Scientist: The target is a Eubacteriales response regulator containing a CheY-like receiver domain and a GGDEF domain. Its sequence here may cover one domain: MSHYLDKLKAGGVDVSGTMDRFMNNEDLYKRILKKFLADTSFSDAAKAKEEGRDEDAQMYIHTLKGVSANLGLTPIFTITDEMMQHFRSDNLEAAYGLFDPLKETYDKFIKLINEI

The starting binder is a nanobody, numbered sequentially: EVQLVESGGGLVKPGGSLRLSCAASGFTLDDYLLAWFRQAPGKEREFVSAILVSGLTFYVDSVKGRFTISRDNAKNSLYLQMNSLRAEDTAVYYCAALGMGIGKTRPSGYWGQGTLVTVSS

Structure prediction before any mutation:
Amino acid sequence: MSHYLDKLKAGGVDVSGTMDRFMNNEDLYKRILKKFLADTSFSDAAKAKEEGRDEDAQMYIHTLKGVSANLGLTPIFTITDEMMQHFRSDNLEAAYGLFDPLKETYDKFIKLINEI
Amino acid sequence: EVQLVESGGGLVKPGGSLRLSCAASGFTLDDYLLAWFRQAPGKEREFVSAILVSGLTFYVDSVKGRFTISRDNAKNSLYLQMNSLRAEDTAVYYCAALGMGIGKTRPSGYWGQGTLVTVSS
């Protein structure tokens, strides 16, 4: 297992399941994972929330959930999945209540991905 | 029945264009990481391009600026627009639904049977 995959595992990534999705091609995964640094779904969600655009915020969180699922970023996926359950239940307060833990988790992964 | 079916391959002169399509039946592509791979005669299958559920795209350097990947979830389809084709682009092109992600991904992704692209100089 490559050094960077050990770091990702320590950060909460299901490396085994993710490598199966990427046909055990570690170089391909790293290249695509680096593209996550270009992700704007979190910042767009934050802006939509601040501006009261609740439907847009929901859409951006749904996008972030999907990207995190594709890339095996389980801690981000778990939080965004819970947020989506609240959005679908029309419980905006509960969904937005998860925004701070989401930001903390997201920022940790951005830092981790920058270091690999 | 679960299938991915590629179409749009053929014979084209260098500098020409082709548009490959990949249609899914028996399942939806919505949450999948989607990709194109290719295999030239005598070579291993190689990655060409990917598109995440967000629309974020990735290309191997040799095709950047010439190929464009896109998805249309309403049509349950993946596309590859190939412009400025070169002899080295000659290969069988494969559509792949690699994995949906956490909680929904099957251990083996879905692959099409391939469509042949021949660029003759």
């Amino acid at each position: 297992m490559s050094h960077y995959l050990d770091k990702l595992k320590a950060g909460g990534v299901d490396v085994s399941g993710t490598m199966d999705r990427f046909m055990n091609n570690e170089d391909l995964y790293k290249r695509i994972l680096k593209k996550f640094l270009a992700d704007t779904s979190f910042s767009d969600a934050a802006k939509a929330k601040e501006e009261g655009r609740d439907e847009d915020a929901q859409m951006y969180i749904h996008t972030l959930k999907g990207v995190s699922a594709n890339l095996g970023l389980t801690p981000i996926f778990t939080i965004t999945d819970e947020m989506m359950q609240h959005f679908r239940s029309d419980n905006l307060e509960a969904a937005y209540g998860l925004f701070d833990p989401l930001k903390e988790t997201y920022d940790k992964f951005i830092k981790l991905i920058n270091e690999i | 029945e679960v299938q991915l079916v590629e179409s749009g391959g053929g014979l084209v002169k260098p500098g020409g264009s082709l548009r490959l399509s990949c249609a899914a039946s028996g399942f939806t592509l919505d949450d999948y990481l989607l990709a194109w791979f290719r295999q030239a005669p005598g070579k291993e299958r190689e990655f060409v391009s990917a598109i995440l559920v967000s629309g974020l795209t990735f290309y191997v350097d040799s095709v950047k600026g010439r190929f464009t990947i896109s998805r249309d979830n309403a049509k349950n389809s993946l596309y590859l627009q190939m412009n400025s084709l070169r002899a080295e682009d000659t290969a069988v092109y494969y559509c792949a639904a690699l994995g949906m992600g956490i909680g929904k991904t099957r251990p083996s992704g879905y692959w099409g049977q391939g469509t042949l692209v021949t660029v003759s100089s």

Where do they meet?

Colleague: On a mostly helical surface, including the target's Phe22, Met23, Arg31, Lys35 and Val67 through Phe77. Every structure and outcome here is computed, and none is measured.

Scientist: What happens with the binder edits Leu33 to Gln, Leu52 to Phe and Thr57 to Trp?

Colleague: Leu33 in CDR1 touches target Phe22 and Asn70. In CDR2, Leu52 touches target Asn70 and Leu71, and Thr57 grazes Lys35. The variant underperforms badly in silico, with no reliable pose to show which edit is responsible.

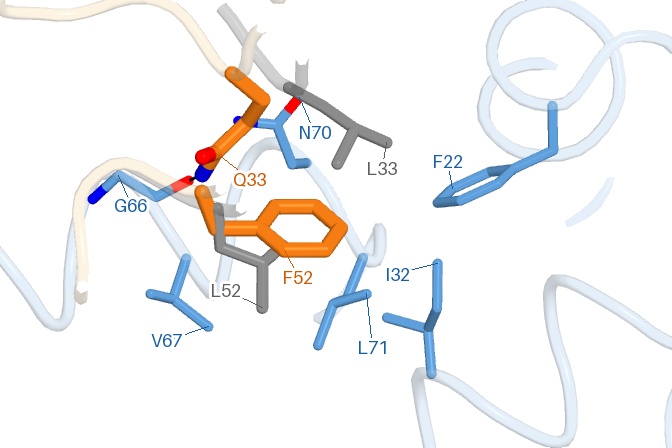
Leu52 to Phe and Leu33 to Gln near target Phe22, Asn70 and Leu71, with old side chains gray, new ones orange and target residues blue. Dashes in these pictures mark polar contacts in a single prediction; a bond that most other predictions lack is treated as absent in the text.

Scientist: And Leu33 to Thr alone?

Colleague: Replacing the leucine against target Phe22 and Asn70 gives a far poorer predicted binder. Its placement is uncertain, perhaps because threonine offers too little hydrophobic surface.

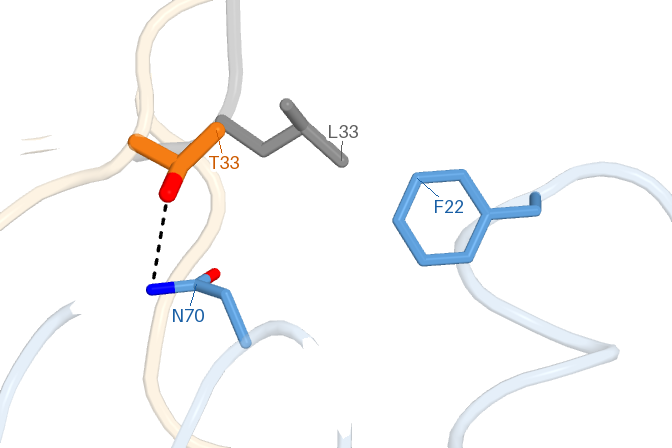
Leu33 to Thr beside target Phe22 and Asn70.

Scientist: Leu33 to Ile, Ile102 to Leu and Thr105 to Gly?

Colleague: In CDR3, Ile102 lies against target Ala69, Gly72, Thr74 and Phe77, with a backbone hydrogen bond to Ala69. Thr105 has no lasting contact. This underperforms in silico. Ile33 keeps leucine's partners, but Leu102 retains only packing against Ala69 and Phe77, suggesting that branching matters there.

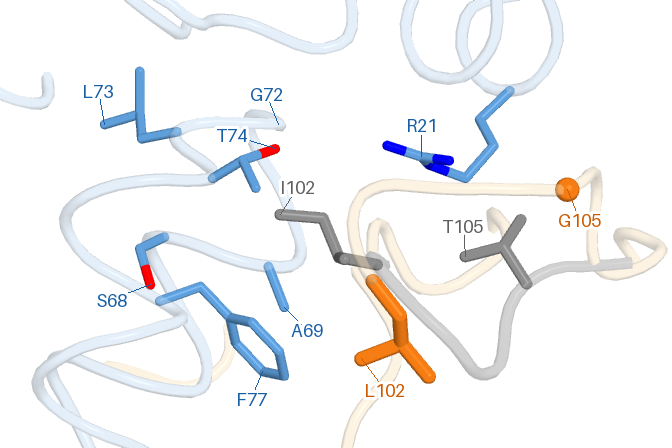
Ile102 to Leu and Thr105 to Gly, with target Ala69, Thr74 and Phe77.

Scientist: Val53 to Gln with Thr105 to Gln?

Colleague: Val53 covers target Gly66, Val67 and Asn70, and its backbone bonds to Asn70. The result is a poorer predicted binder. Gln53 touches only Gly66, Gln105 stays free, and CDR3 loses backbone bonds. A long polar side chain may fit this patch badly.

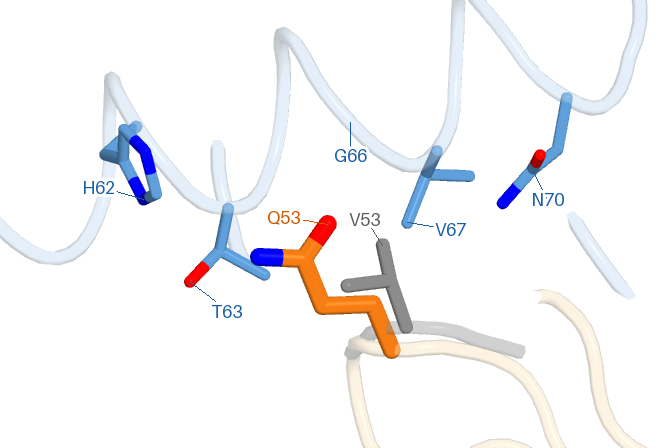
Val53 to Gln near target Gly66, Val67 and Asn70.

Scientist: Ser54 to Ile?

Colleague: Ser54 just brushes target Thr63 and Val67. The variant underperforms severely in silico and has no dependable pose. There may be no room for branching so near the backbone.

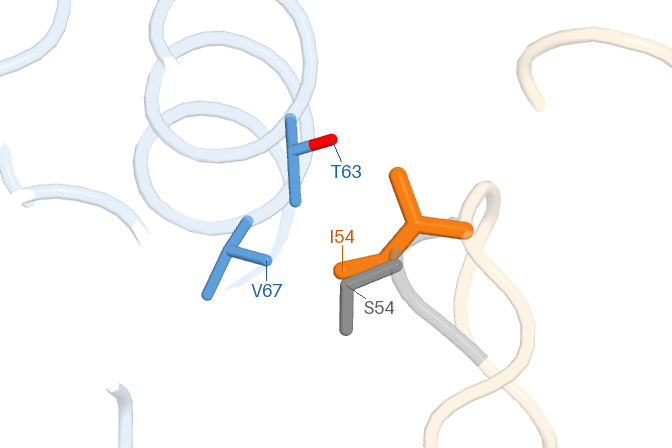
Ser54 to Ile beside target Thr63 and Val67.

Scientist: What about Leu33 to Ile, Leu56 to Ile and Pro107 to Leu?

Colleague: Leu33 meets target Phe22 and Asn70, Leu56 grazes target Lys35, and Pro107 is free. The variant is a poorer predicted binder. Ile33 keeps those partners and Ile56 rests on Lys35, but binder Leu52 leaves target Leu71 and binder Met100 loses its Asn70 bond, possibly through a shift in seating.

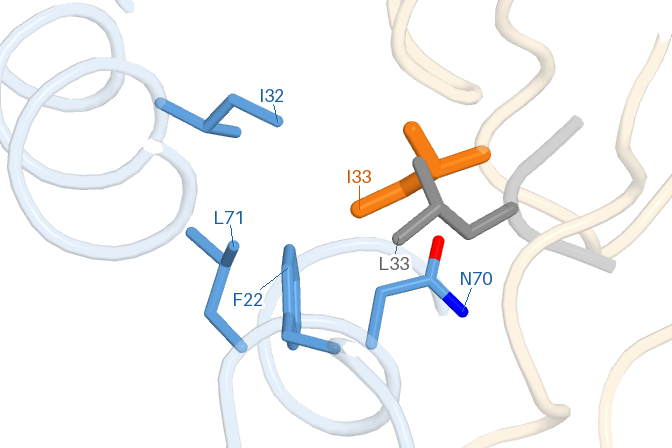
Leu33 to Ile near target Phe22, Asn70 and Leu71.

Scientist: Leu98 to Val with Gly99 to Leu?

Colleague: Leu98 touches target Met23, while Gly99 skims target Arg21 and Asn70. This greatly underperforms in silico. Val98 moves to Arg21, Leu99 gains little, and CDR3 loses backbone bonds to target Ala69 and Asn70. The loop may need glycine's flexibility.

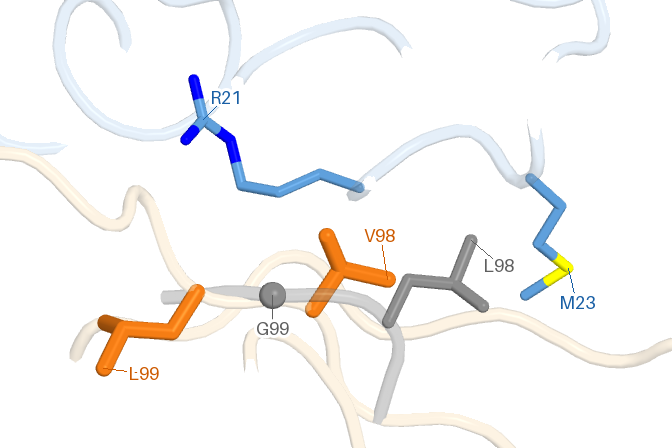
Leu98 to Val and Gly99 to Leu near target Arg21 and Met23.

Scientist: Ile102 to Arg?

Colleague: Ile102 occupies the patch around target Ala69 and Phe77. Arginine makes a poorer predicted binder. It finds no stable partner, probably because its charge is ill suited to that largely nonpolar surface.

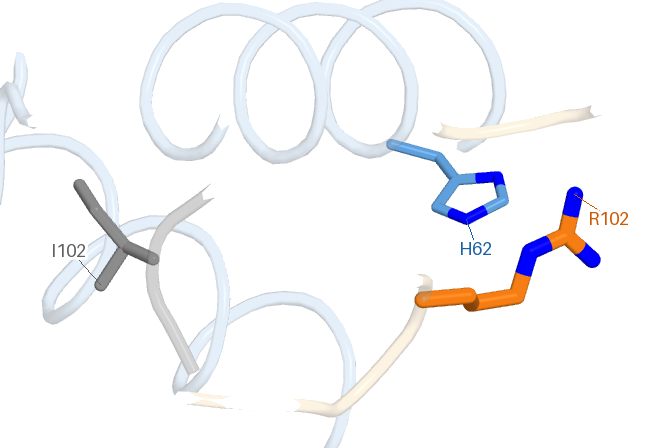
Ile102 to Arg, with the old binder laid onto the new pose and target His62 drawn.

Scientist: Phe58 to Ala with Gly99 to Lys?

Colleague: Phe58 spans target Arg31, Ile32 and Lys35, and Gly99 sits near target Arg21. The pair underperforms in silico. Ala58 reaches only Ile32, and CDR3 again loses backbone bonds. Lost packing and a disturbed loop could both contribute.

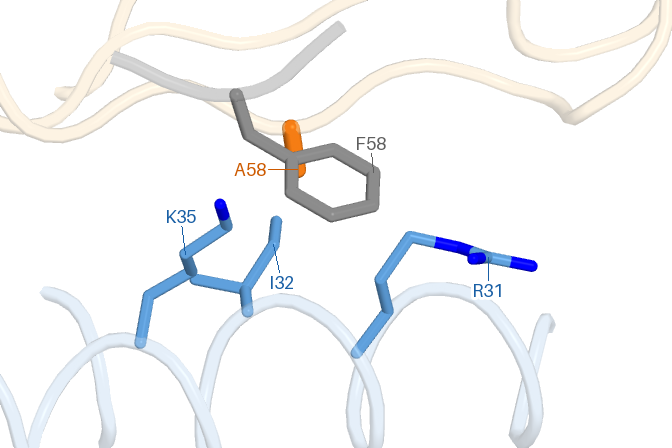
Phe58 to Ala beside target Arg31, Ile32 and Lys35.

Scientist: Ser54 to Tyr?

Colleague: Ser54 makes only light contact with target Thr63 and Val67. Tyrosine gives a poorer predicted binder. It lies against target His62 and Thr63 and hydrogen-bonds to His62, so the contacts do not explain the decline.

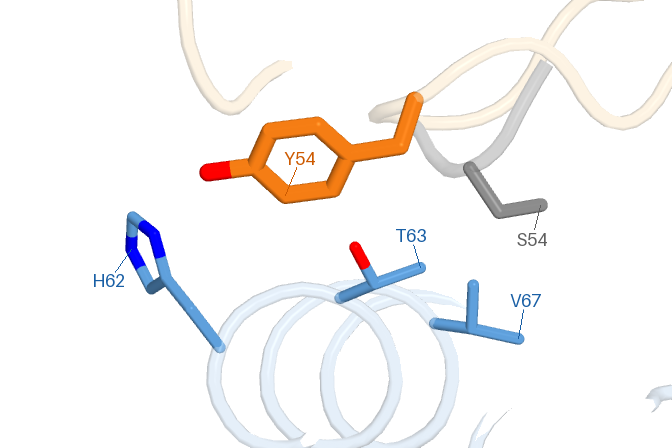
Ser54 to Tyr near target His62, Thr63 and Val67.

Scientist: Phe58 to Asp with Pro107 to Glu?

Colleague: Phe58 rests on target Arg31, Ile32 and Lys35, and Pro107 has no partner. This variant outperforms the start in silico and becomes the template for further edits. Asp58 keeps the packing and forms a salt bridge with target Arg31, while Glu107 grazes target Arg21. Charge pairing seems to outweigh the loss of CDR3 backbone bonds.

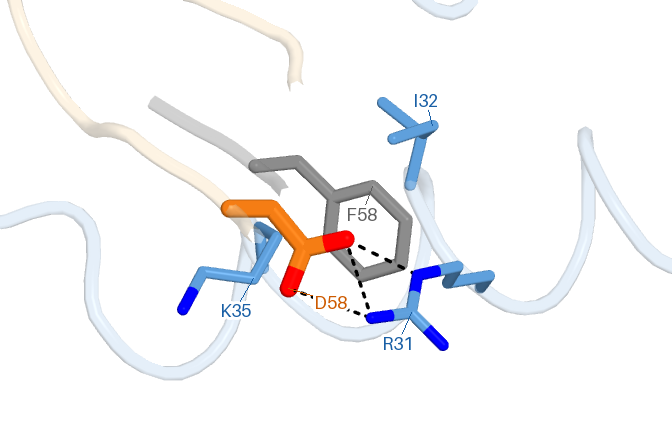
Phe58 to Asp beside target Arg31, Ile32 and Lys35.

Scientist: Asp58 to Trp?

Colleague: Asp58 holds the salt bridge to target Arg31. Tryptophan yields a much poorer predicted binder. Its packing persists and CDR3's backbone bonds return, but the bridge is gone, which argues for charge over bulk here.

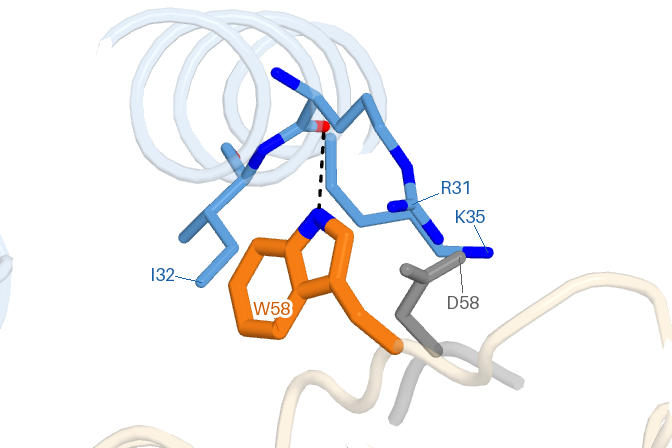
Asp58 to Trp beside target Arg31, Ile32 and Lys35.

Scientist: Leu33 to Phe with Leu98 to Ile?

Colleague: Leu33 contacts target Phe22 and Asn70, and Leu98 contacts target Met23. The variant underperforms the template in silico. Ile98 broadens its contacts, but Phe33 trades Asn70 for target Ile32, and binder Val53 loses its Asn70 bond. The ring may be too large.

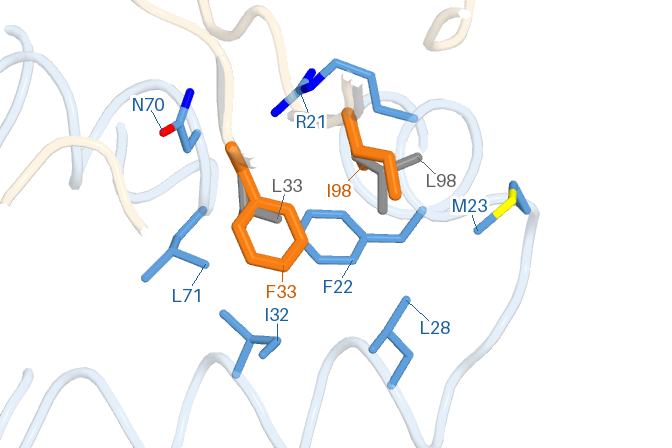
Leu33 to Phe and Leu98 to Ile near target Phe22, Met23 and Ile32.

Scientist: Leu52 to Ser, Val53 to Trp and Lys104 to Gln?

Colleague: Leu52 now touches target Ile32 and Leu71, Val53 meets target Gly66 and Asn70, and Lys104 is free. This is a far poorer predicted binder. Ser52 loses contact, and Trp53 packs without the backbone bond to Asn70. Serine probably leaves a hydrophobic space unfilled.

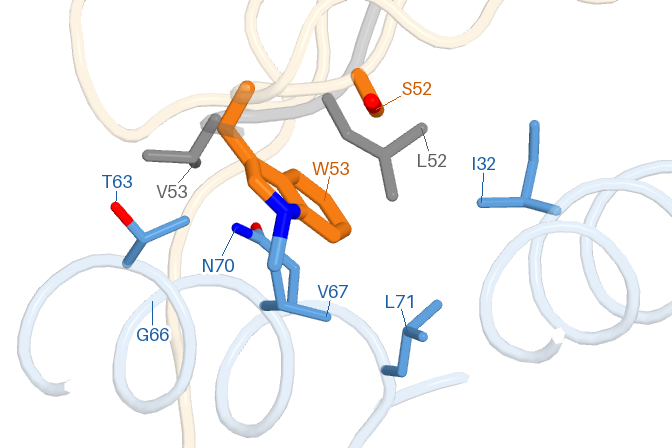
Val53 to Trp and Leu52 to Ser near target Ile32, Asn70 and Leu71.

Scientist: How does Leu33 to Thr fare on this template?

Colleague: Leu33 still lies against target Phe22 and Asn70. The edit underperforms heavily in silico. Thr33 hydrogen-bonds to Asn70 but leaves Phe22, so a polar bond apparently cannot replace that packing.

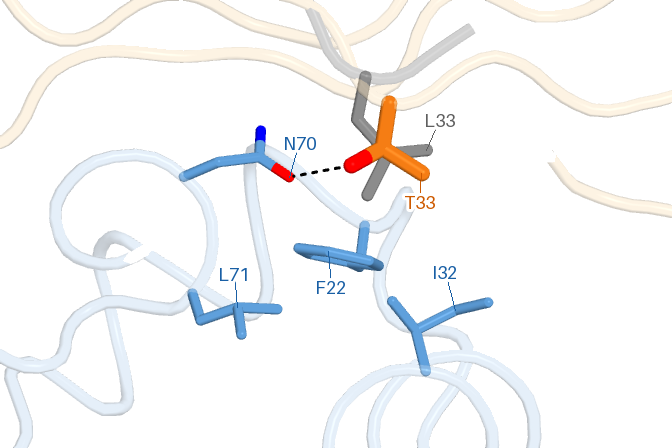
Leu33 to Thr near target Phe22, Ile32 and Asn70.

Scientist: Gly109 to Pro?

Colleague: Gly109, in CDR3, has no persistent contact. Proline gives a better predicted binder and joins the template. It nestles against target Arg21 and Met23, and binder Glu107 also settles on Arg21. The ring likely adds packing while stiffening the loop.

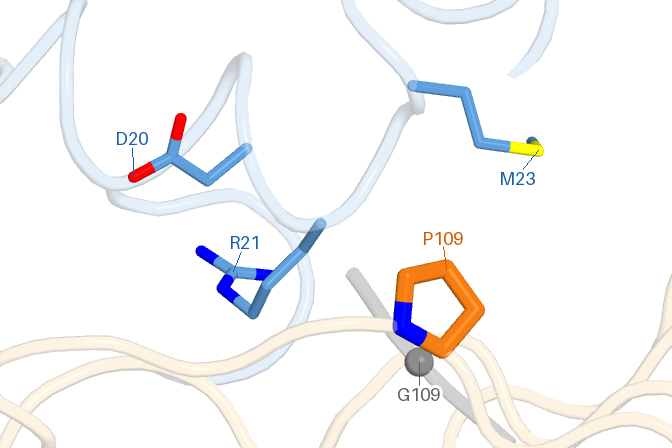
Gly109 to Pro near target Asp20, Arg21 and Met23.

Scientist: Leu33 to Lys with Leu98 to Ile?

Colleague: Here Leu33 touches target Phe22, Ile32 and Asn70, while Leu98 skims target Arg21 and Met23. In silico, this underperforms by a wide margin. Ile98 packs against Met23, but Lys33 loses Ile32. A charge among hydrophobic neighbours is plausibly costly.

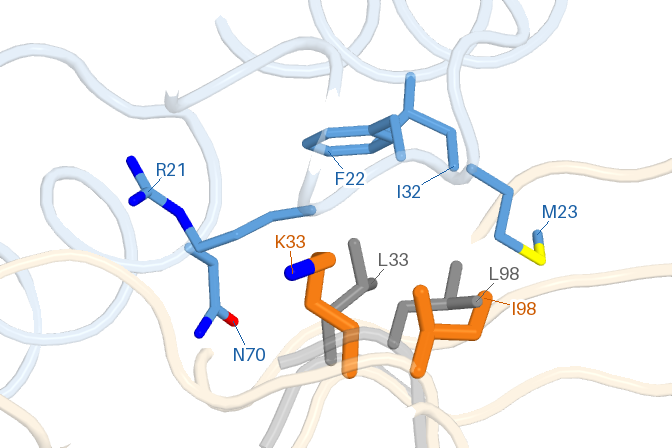
Leu33 to Lys and Leu98 to Ile near target Phe22, Met23 and Ile32.

Scientist: Leu52 to Phe, Met100 to Arg and Lys104 to Thr?

Colleague: Leu52 touches only target Leu71, Met100 bonds to target Asn70 through its backbone, and Lys104 is free. The variant outperforms the template in silico, so all three edits carry forward. Phe52 reaches target Ile32, Lys35, Phe36 and Val67, Arg100 keeps the backbone bonds, and Thr104 stays free. Better hydrophobic filling is a plausible reason, though Phe52 is never isolated and also appears in the poorer variant with Gln33 and Trp57.

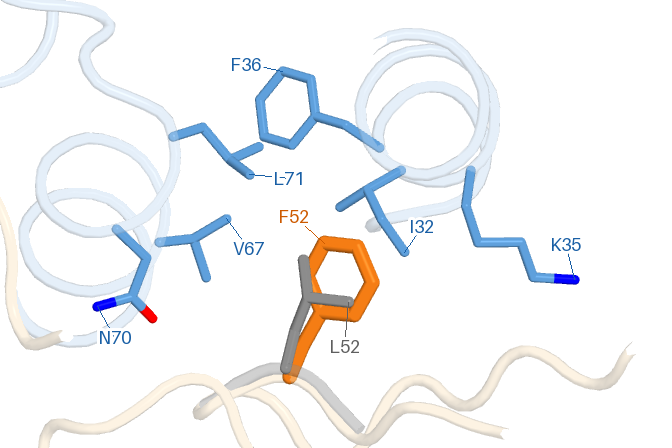
Leu52 to Phe among target Ile32, Lys35, Phe36 and Val67.

Scientist: Asp58 to Phe with Pro109 to Ser?

Colleague: Asp58 pairs with target Arg31, and Pro109 rests on target Arg21 and Met23. Together the edits make a much poorer predicted binder. Phe58 packs without a salt bridge and Ser109 loses contact, and both losses probably matter.

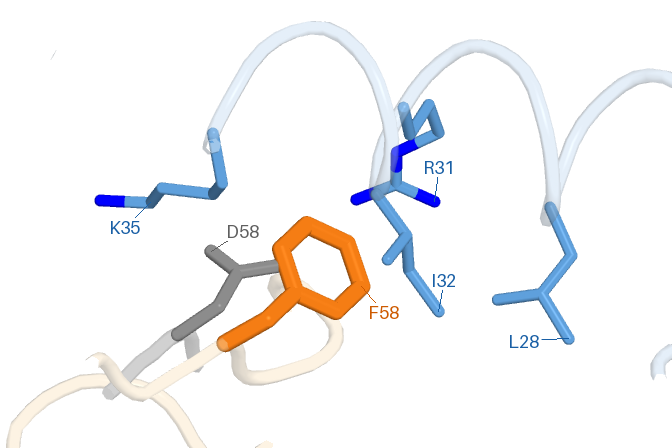
Asp58 to Phe near target Arg31, Ile32 and Lys35.

Scientist: Which design is best overall?

Colleague: The template with Phe52, Asp58, Arg100, Thr104, Glu107 and Pro109, a far better predicted binder than the start: EVQLVESGGGLVKPGGSLRLSCAASGFTLDDYLLAWFRQAPGKEREFVSAIFVSGLTDYVDSVKGRFTISRDNAKNSLYLQMNSLRAEDTAVYYCAALGRGIGTTRESPYWGQGTLVTVSS

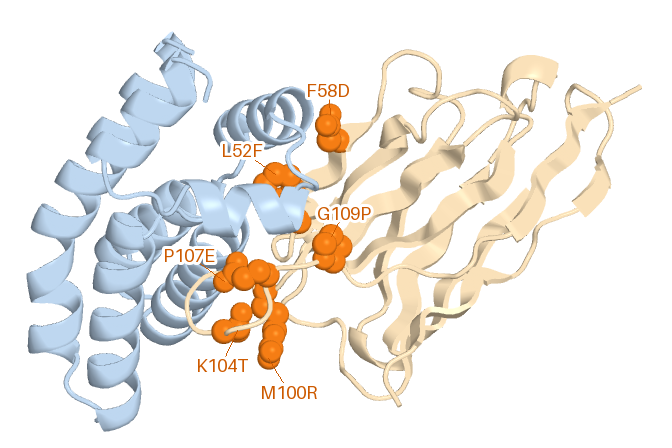
The final complex, with the target pale blue, the binder pale orange and changed side chains as orange spheres.

Scientist: What does this target want from a binder?

Colleague: The predictions favor leucine at binder position 33 against target Phe22, aspartate at 58 facing target Arg31, isoleucine at 102 by target Phe77, and proline at 109 on target Arg21 and Met23. They probably favor an aromatic ring at 52 too. The binder's framework residues Phe37, Phe47 and Trp111 cover target Met23 and Leu28, while its loop backbones bond to target Ala69 and Asn70. The predictions disfavor polar replacements at 33, bulk at 54, aromatics at 58 and positive charge at 102. Less certainly, since those edits come in combinations, they favor keeping Val53 and Gly99 small.